Researcher: The target is a RelE/ParE family toxin from a type II toxin-antitoxin system of Alphaproteobacteria, and the binder is a 68-residue minibinder.

Target sequence: MWTVLYYNDRVRREIEEWPVGIYADFLRLVEWLEAEGLDLRMPHSRAMSGGLFELRCKGPEGIGRAFYCTQVGRELVILHSIVKKSQATPDRDLKLARRRLKEVQS

Starting binder: MKLIRFSGENEKYRKEKAKWLKEAIDAFEKKFGTKKGYKILNEYYKLARKTKESDETFQKKLREKLAQ

Predicted structure:
Amino acid sequence: MWTVLYYNDRVRREIEEWPVGIYADFLRLVEWLEAEGLDLRMPHSRAMSGGLFELRCKGPEGIGRAFYCTQVGRELVILHSIVKKSQATPDRDLKLARRRLKEVQS
Amino acid sequence: MKLIRFSGENEKYRKEKAKWLKEAIDAFEKKFGTKKGYKILNEYYKLARKTKESDETFQKKLREKLAQ
Repeated sequence: MWTVLYYNDRVRREIEEWPVGIYADFLRLVEWLEAEGLDLRMPHSRAMSGGLFELRCKGPEGIGRAFYCTQVGRELVILHSIVKKSQATPDRDLKLARRRLKEVQS
Repeated sequence: MKLIRFSGENEKYRKEKAKWLKEAIDAFEKKFGTKKGYKILNEYYKLARKTKESDETFQKKLREKLAQ
């Protein structure tokens, strides 16, 4: 069993403000994360090197990405999120997620 | 660092919310069609988040809209 955490309250609030269909998919995928942890794979999760992972949420409104890492004690920390209209993740969002990953694992 | 827990009592709440939100989405899609159903539901959802409406009140408003 994995414990899923948000990096901070702002990350939680930003995901809860996602369009409703995308948020519903996020909630479903979090249940899978709790059960499977790092065994969750494409198309639902993508490994991005350096211990960063991308939860791949979607709904009729578009696409959501929740970046996460793991830490000791079977914890998964959701570091950052975006709602996007294209497949590409902006470099600024990746840099923020990786900075928070370093903080969580330091 | 103050991580926000998503488990324990919050896990039970989250699982229940996932279930009733899915049911609401399905109901709006059935009554109004995918495009219009999601548009109306998102209007309700955005307002609920903006006004910090309880899940109970939000669900009641959705049921009332579906009954119209």

Where does the binder sit?

Modeller: Its N-terminal loop runs along the target strand V4 to Y6. Its first two helices cover a hydrophobic stretch around target V20, Y23, L27 and V30, bordered by acidic E16, E31, E34 and E61. All structures and outcomes here come from computed predictions, not measurements.

Researcher: With the starting binder as the parent sequence, what about I to V at position 4 and Y to R at position 45?

Modeller: Predicted binding is unchanged, so the parent stays. Valine keeps the backbone hydrogen bond to target Y6. Arginine bonds to the backbone of target W18 as well as E16, but binder R49 loses its salt bridge to that glutamate.

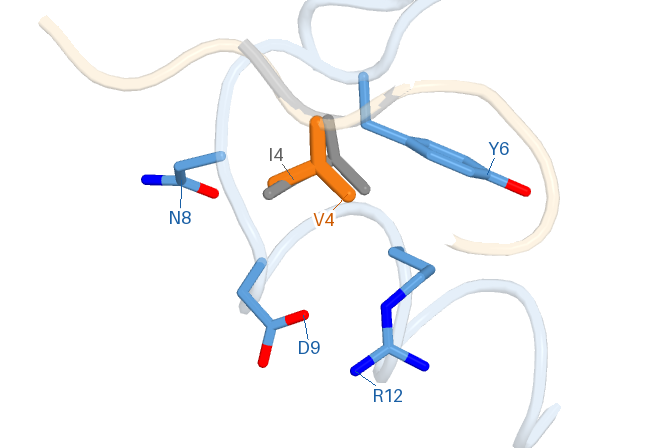
I to V at position 4, with the old side chain gray, the new one orange, and target Y6, N8, D9 and R12 blue. Dashes in these pictures mark polar contacts in a single prediction; only those that persist from model to model count as bonds in the text.

Researcher: And F to L at position 6 with R to I at position 49?

Modeller: Computed binding goes down. Leucine keeps the phenylalanine's contacts and adds target F26, while isoleucine gives up the salt bridge and only grazes target E16 and E17. A hydrophobic residue may suit that acidic patch poorly, though neither substitution is isolated.

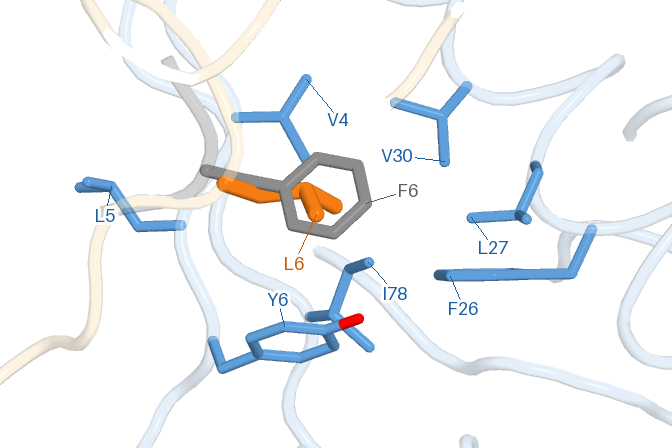
F to L at position 6, beside target V4, Y6, F26 and V30.

Researcher: What of L to F at position 21 and I to H at position 25?

Modeller: Predicted binding is sharply reduced, and the binder cannot be placed reliably. In the parent, binder L21 rests against target V20, Y23 and A24, with binder I25 at the patch's fringe. A bulky ring and a more polar neighbour may not fit there.

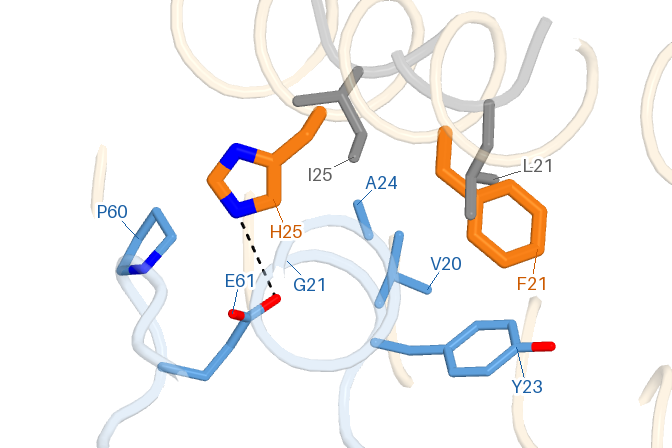
L to F at position 21 and I to H at position 25, near target V20, G21, Y23 and A24.

Researcher: How does N to D at position 42 fare with Y to W at position 45?

Modeller: The pair is predicted to be strongly deleterious. Binder N42 hydrogen-bonds to target E61, whereas aspartate puts a negative charge beside it, probably causing repulsion. Tryptophan may contribute too: it bonds to the target backbone at W18 instead of E16, and binder R49 loses its salt bridge.

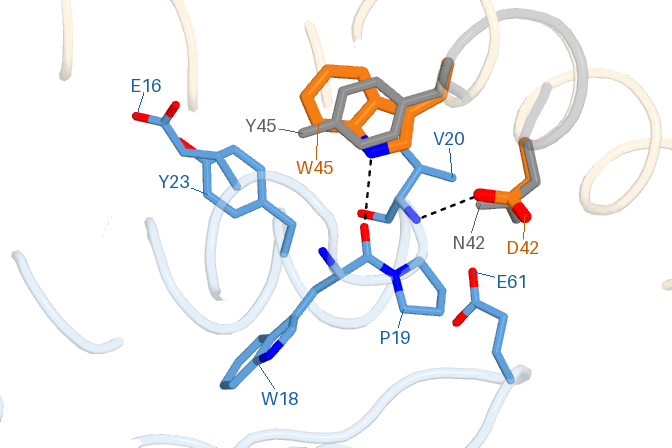
N to D at position 42 and Y to W at position 45, with target E16, W18, V20 and E61.

Researcher: What about M to Y at position 1 and I to F at position 4?

Modeller: This candidate is predicted to be neutral. Position 1 lets go of target Y7, E103 and V104, and position 4 loses its backbone bond to target Y6. The contacts do not explain why this costs so little.

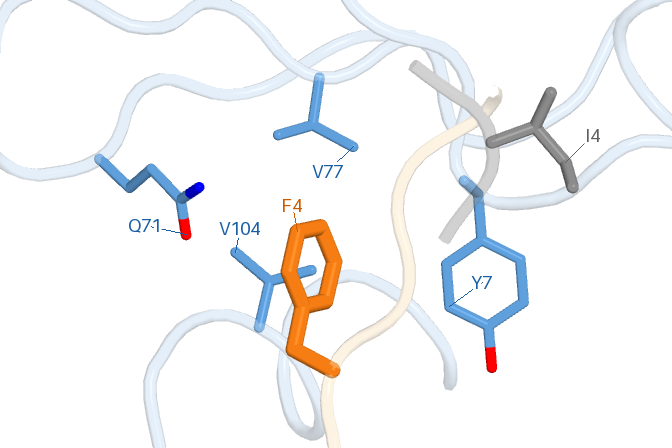
I to F at position 4, with the old binder overlaid on the new pose, near target Y7, Q71, V77 and V104.

Researcher: And I to V at position 4 with L to V at position 41?

Modeller: Computed binding goes down steeply. Both positions keep their partners, but binder N42 loses its hydrogen bond to target E61. Since valine at position 4 also appears in a neutral candidate, suspicion falls on position 41, where a shorter, beta-branched residue may seat the helix differently against target V20.

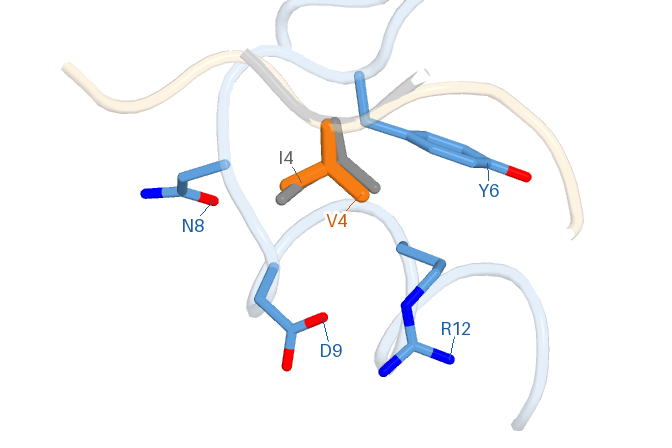
I to V at position 4, alongside target Y6, N8, D9 and R12.

Researcher: What happens with L to I at position 3 and Y to R at position 45?

Modeller: Predicted binding is improved, and this becomes the parent sequence. Arginine keeps the tyrosine's contacts with target E16 and V20 and adds a bond to the W18 backbone. Position 3 leaves target L5, Y7 and V77. The same arginine brings no gain alongside valine at position 4, so the credit belongs to the pair.

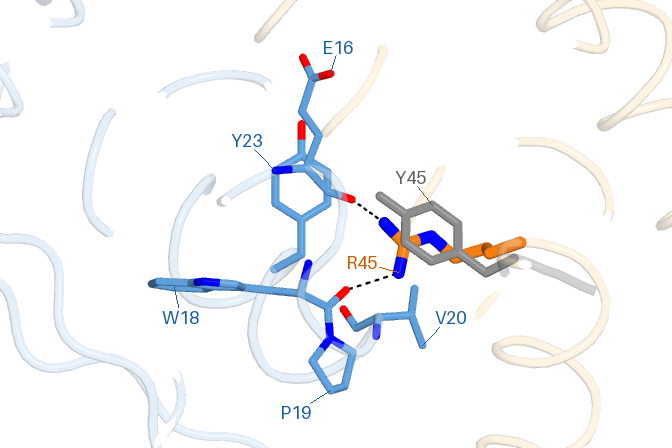
Y to R at position 45, among target E16, W18, P19, V20 and Y23.

Researcher: How about E to L at position 11 and K to R at position 15?

Modeller: They are expected to enhance affinity, and both join the parent sequence. Leucine makes little contact but removes a negative charge near target E34. Arginine still lies against target E31 and adds a salt bridge to E34. Both plausibly improve the charge match.

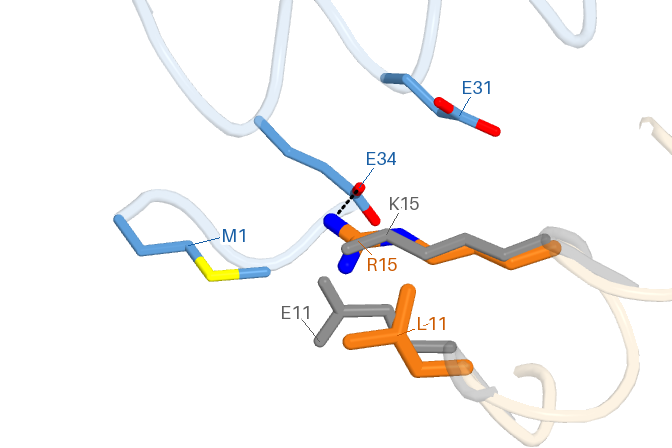
E to L at position 11 and K to R at position 15, with target M1, E31 and E34.

Researcher: What about I to V at position 4 with K to R at position 19?

Modeller: Predicted binding is unchanged. In the current parent the loop is modelled in a different register, with binder I4 against target Y7, E103 and V104. Valine keeps the first two of those partners, and neither residue at position 19 engages the target consistently.

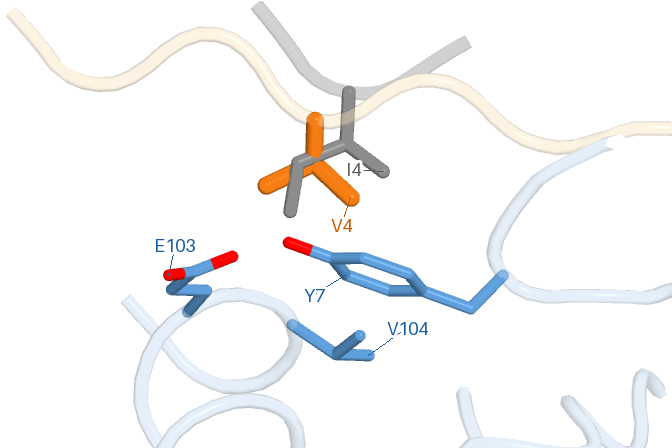
I to V at position 4, next to target Y7, E103 and V104.

Researcher: And K to E at position 2 with F to L at position 6?

Modeller: This pair is expected to reduce affinity. Binder F6 sits among target L5, Y6, Y7, Q71, V77 and V104 in the parent. Leucine moves toward target V4, F26 and V30, glutamate pairs with the backbone of target N8, and binder S7 loses its bond to target D9. The loop seems to slip into a less favorable register.

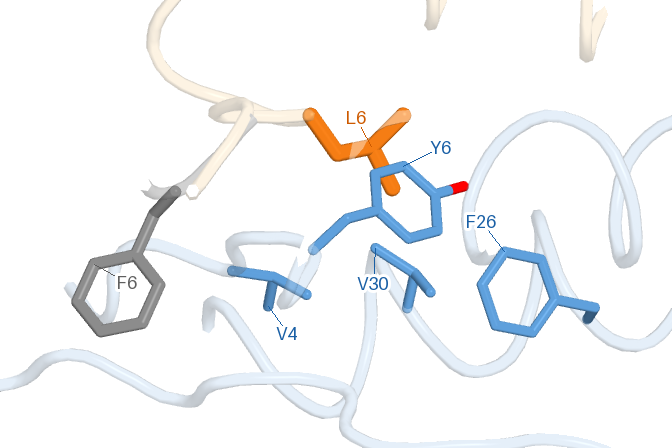
F to L at position 6, with the old binder overlaid on the new pose, near target V4, Y6, F26 and V30.

Researcher: What if F to L at position 6 comes with M to N at position 1?

Modeller: Computed binding holds level. Leucine stays in the phenylalanine's place, against target L5, Y7 and V77, and position 1 has no lasting contact either way. Leucine is apparently tolerated when the loop stays put.

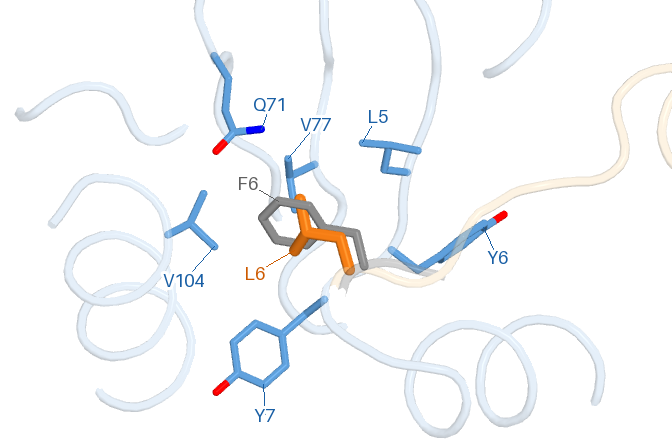
F to L at position 6, amid target L5, Y7, Q71, V77 and V104.

Researcher: And M to N at position 1 with K to R at position 19?

Modeller: That is predicted to be neutral, which fits two positions that have no stable hold on the target before or after.

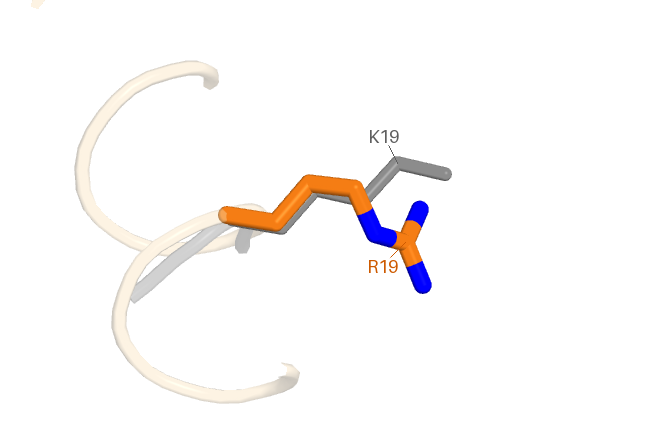
K to R at position 19, with no target residue close enough to draw.

Researcher: What follows from I to K at position 4 and R to P at position 45?

Modeller: Predicted binding is greatly reduced. Lysine loses the isoleucine's packing and only brushes target E103. Proline forfeits the bonds to the backbone of target E16 and W18 and may distort the second helix. Binder L21 and I25 also come off target V20.

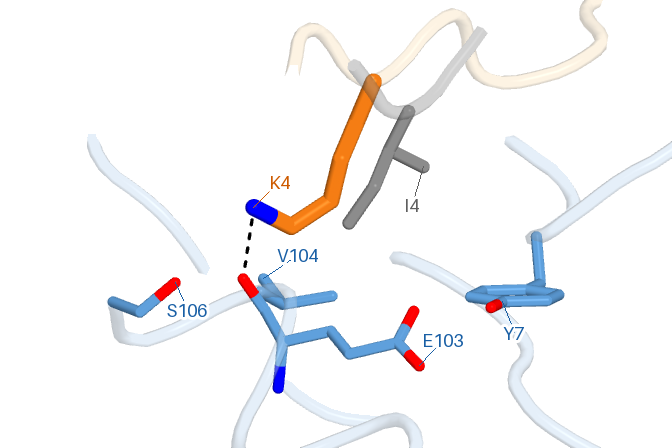
I to K at position 4, near target Y7, E103, V104 and S106.

Researcher: How about F to Q at position 6 and R to P at position 15?

Modeller: Computed binding falls far below the parent's. Polar glutamine leaves the largely hydrophobic site around target L5 and V77, proline loses target E31 and E34, and the binder shifts. Lost packing, a disturbed first helix or both could be responsible.

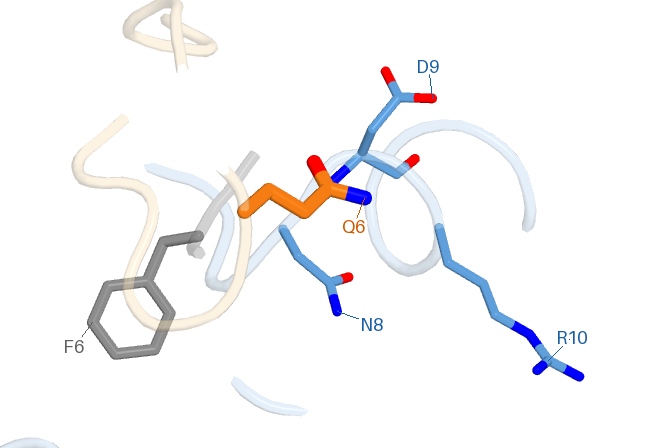
F to Q at position 6, with the old binder overlaid on the new pose, near target N8, D9 and R10.

Researcher: And L to Y at position 11 with R to Y at position 15?

Modeller: This candidate is predicted to be strongly deleterious. Binder Y11 leans on target E34, but position 15 loses its salt bridge there and hardly reaches target E31. Aromatic bulk seems a poor replacement for positive charge here.

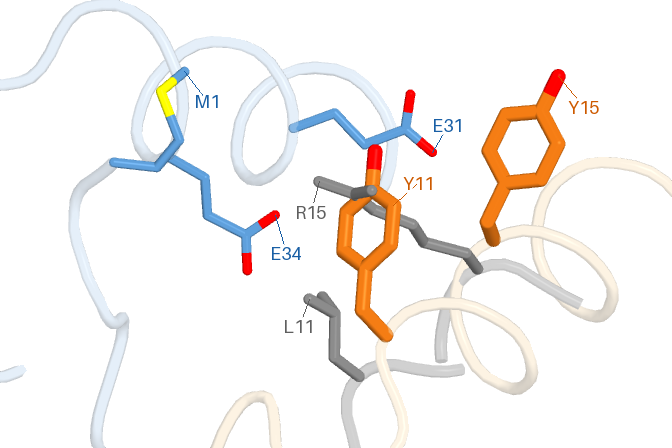
L to Y at position 11 and R to Y at position 15, with target M1, E31 and E34.

Researcher: What about E to H at position 9 and R to A at position 49?

Modeller: Predicted binding is reduced. Histidine loses only glancing contacts with target Y6 and R12, and alanine still touches target E17. Elsewhere, binder S7 leaves target N8 and binder K17 leaves target Y23. Removing a positive charge near target E16 and E17 may matter, but the contacts do not settle it.

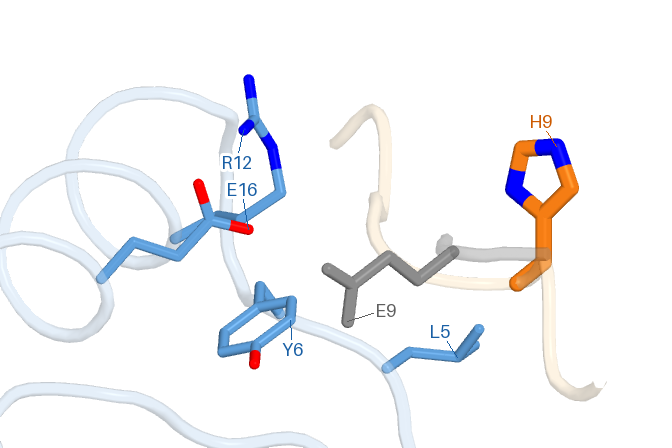
E to H at position 9, with target L5, Y6, R12 and E16.

Researcher: And R to V at position 5 with L to M at position 41?

Modeller: Expected affinity stays about the same. Position 5 is peripheral either way, and methionine lies against target V20 as leucine does. Unlike valine at position 41, it may have the reach to keep the helix seated.

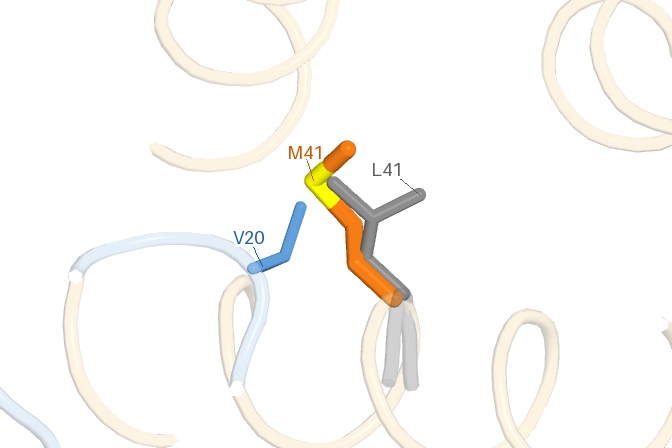
L to M at position 41, beside target V20.

Researcher: What about R to N at position 14 and R to P at position 15?

Modeller: Computed binding goes down sharply. Both salt bridges to target E34 disappear, along with packing against target L27, V30 and E31, and the binder moves. Proline may also disrupt the helix, so the loss cannot be assigned to charge alone.

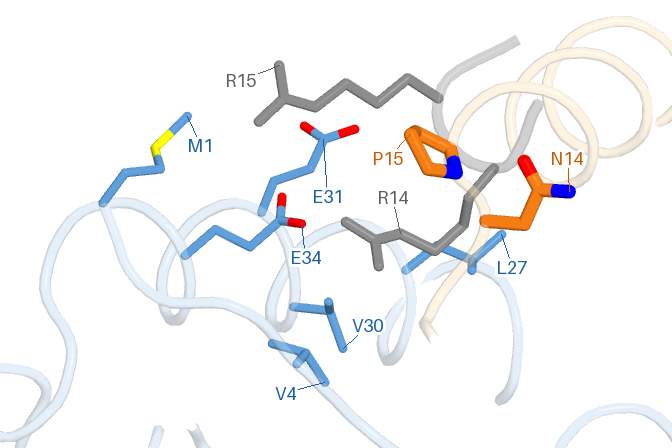
R to N at position 14 and R to P at position 15, with target L27, V30, E31 and E34.

Researcher: Which design comes out best overall?

Modeller: The one carrying L to I at position 3, E to L at position 11, K to R at position 15 and Y to R at position 45. Its predicted binding is improved over the start, and its interface is modelled with confidence.

Final binder: MKIIRFSGENLKYRREKAKWLKEAIDAFEKKFGTKKGYKILNEYRKLARKTKESDETFQKKLREKLAQ

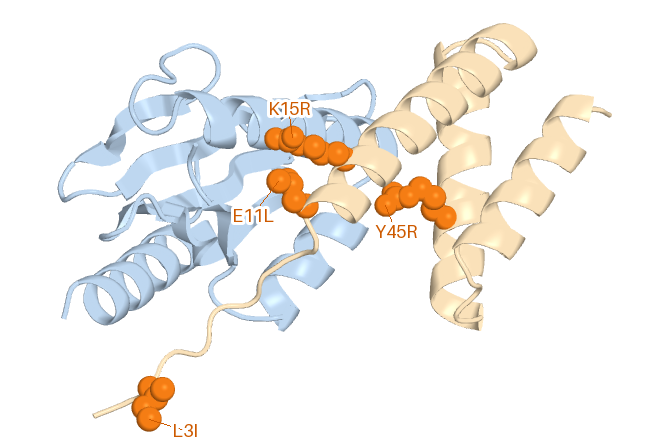
The whole final complex, with the target pale blue, the binder pale orange, and side chains that differ from the start as orange spheres.

Researcher: So what does this target want from a binder?

Modeller: The predictions favor positive charge at the site's acidic edges and hydrophobic packing between them, although paired substitutions make each position's role an inference. Binder R14 and R15 pair with target E34, preferably with no acid at position 11. Binder R45 bonds to the backbone of target E16 and W18, binder R49 lies against target E17, and the binder's neutral N42 bonds to target E61.

Around target V20, they favor leucine at position 21 and leucine or methionine at position 41. In the loop, they favor hydrophobic residues at positions 4 and 6, most dependably phenylalanine at 6, with binder S7 pairing with the target strand. Positions 1, 5 and 19 look tolerant.

The predictions argue against proline in the contacting helices, an acid at position 42, valine at 41, rings at 21 and 25 together, and giving up the arginines that face the target's glutamates.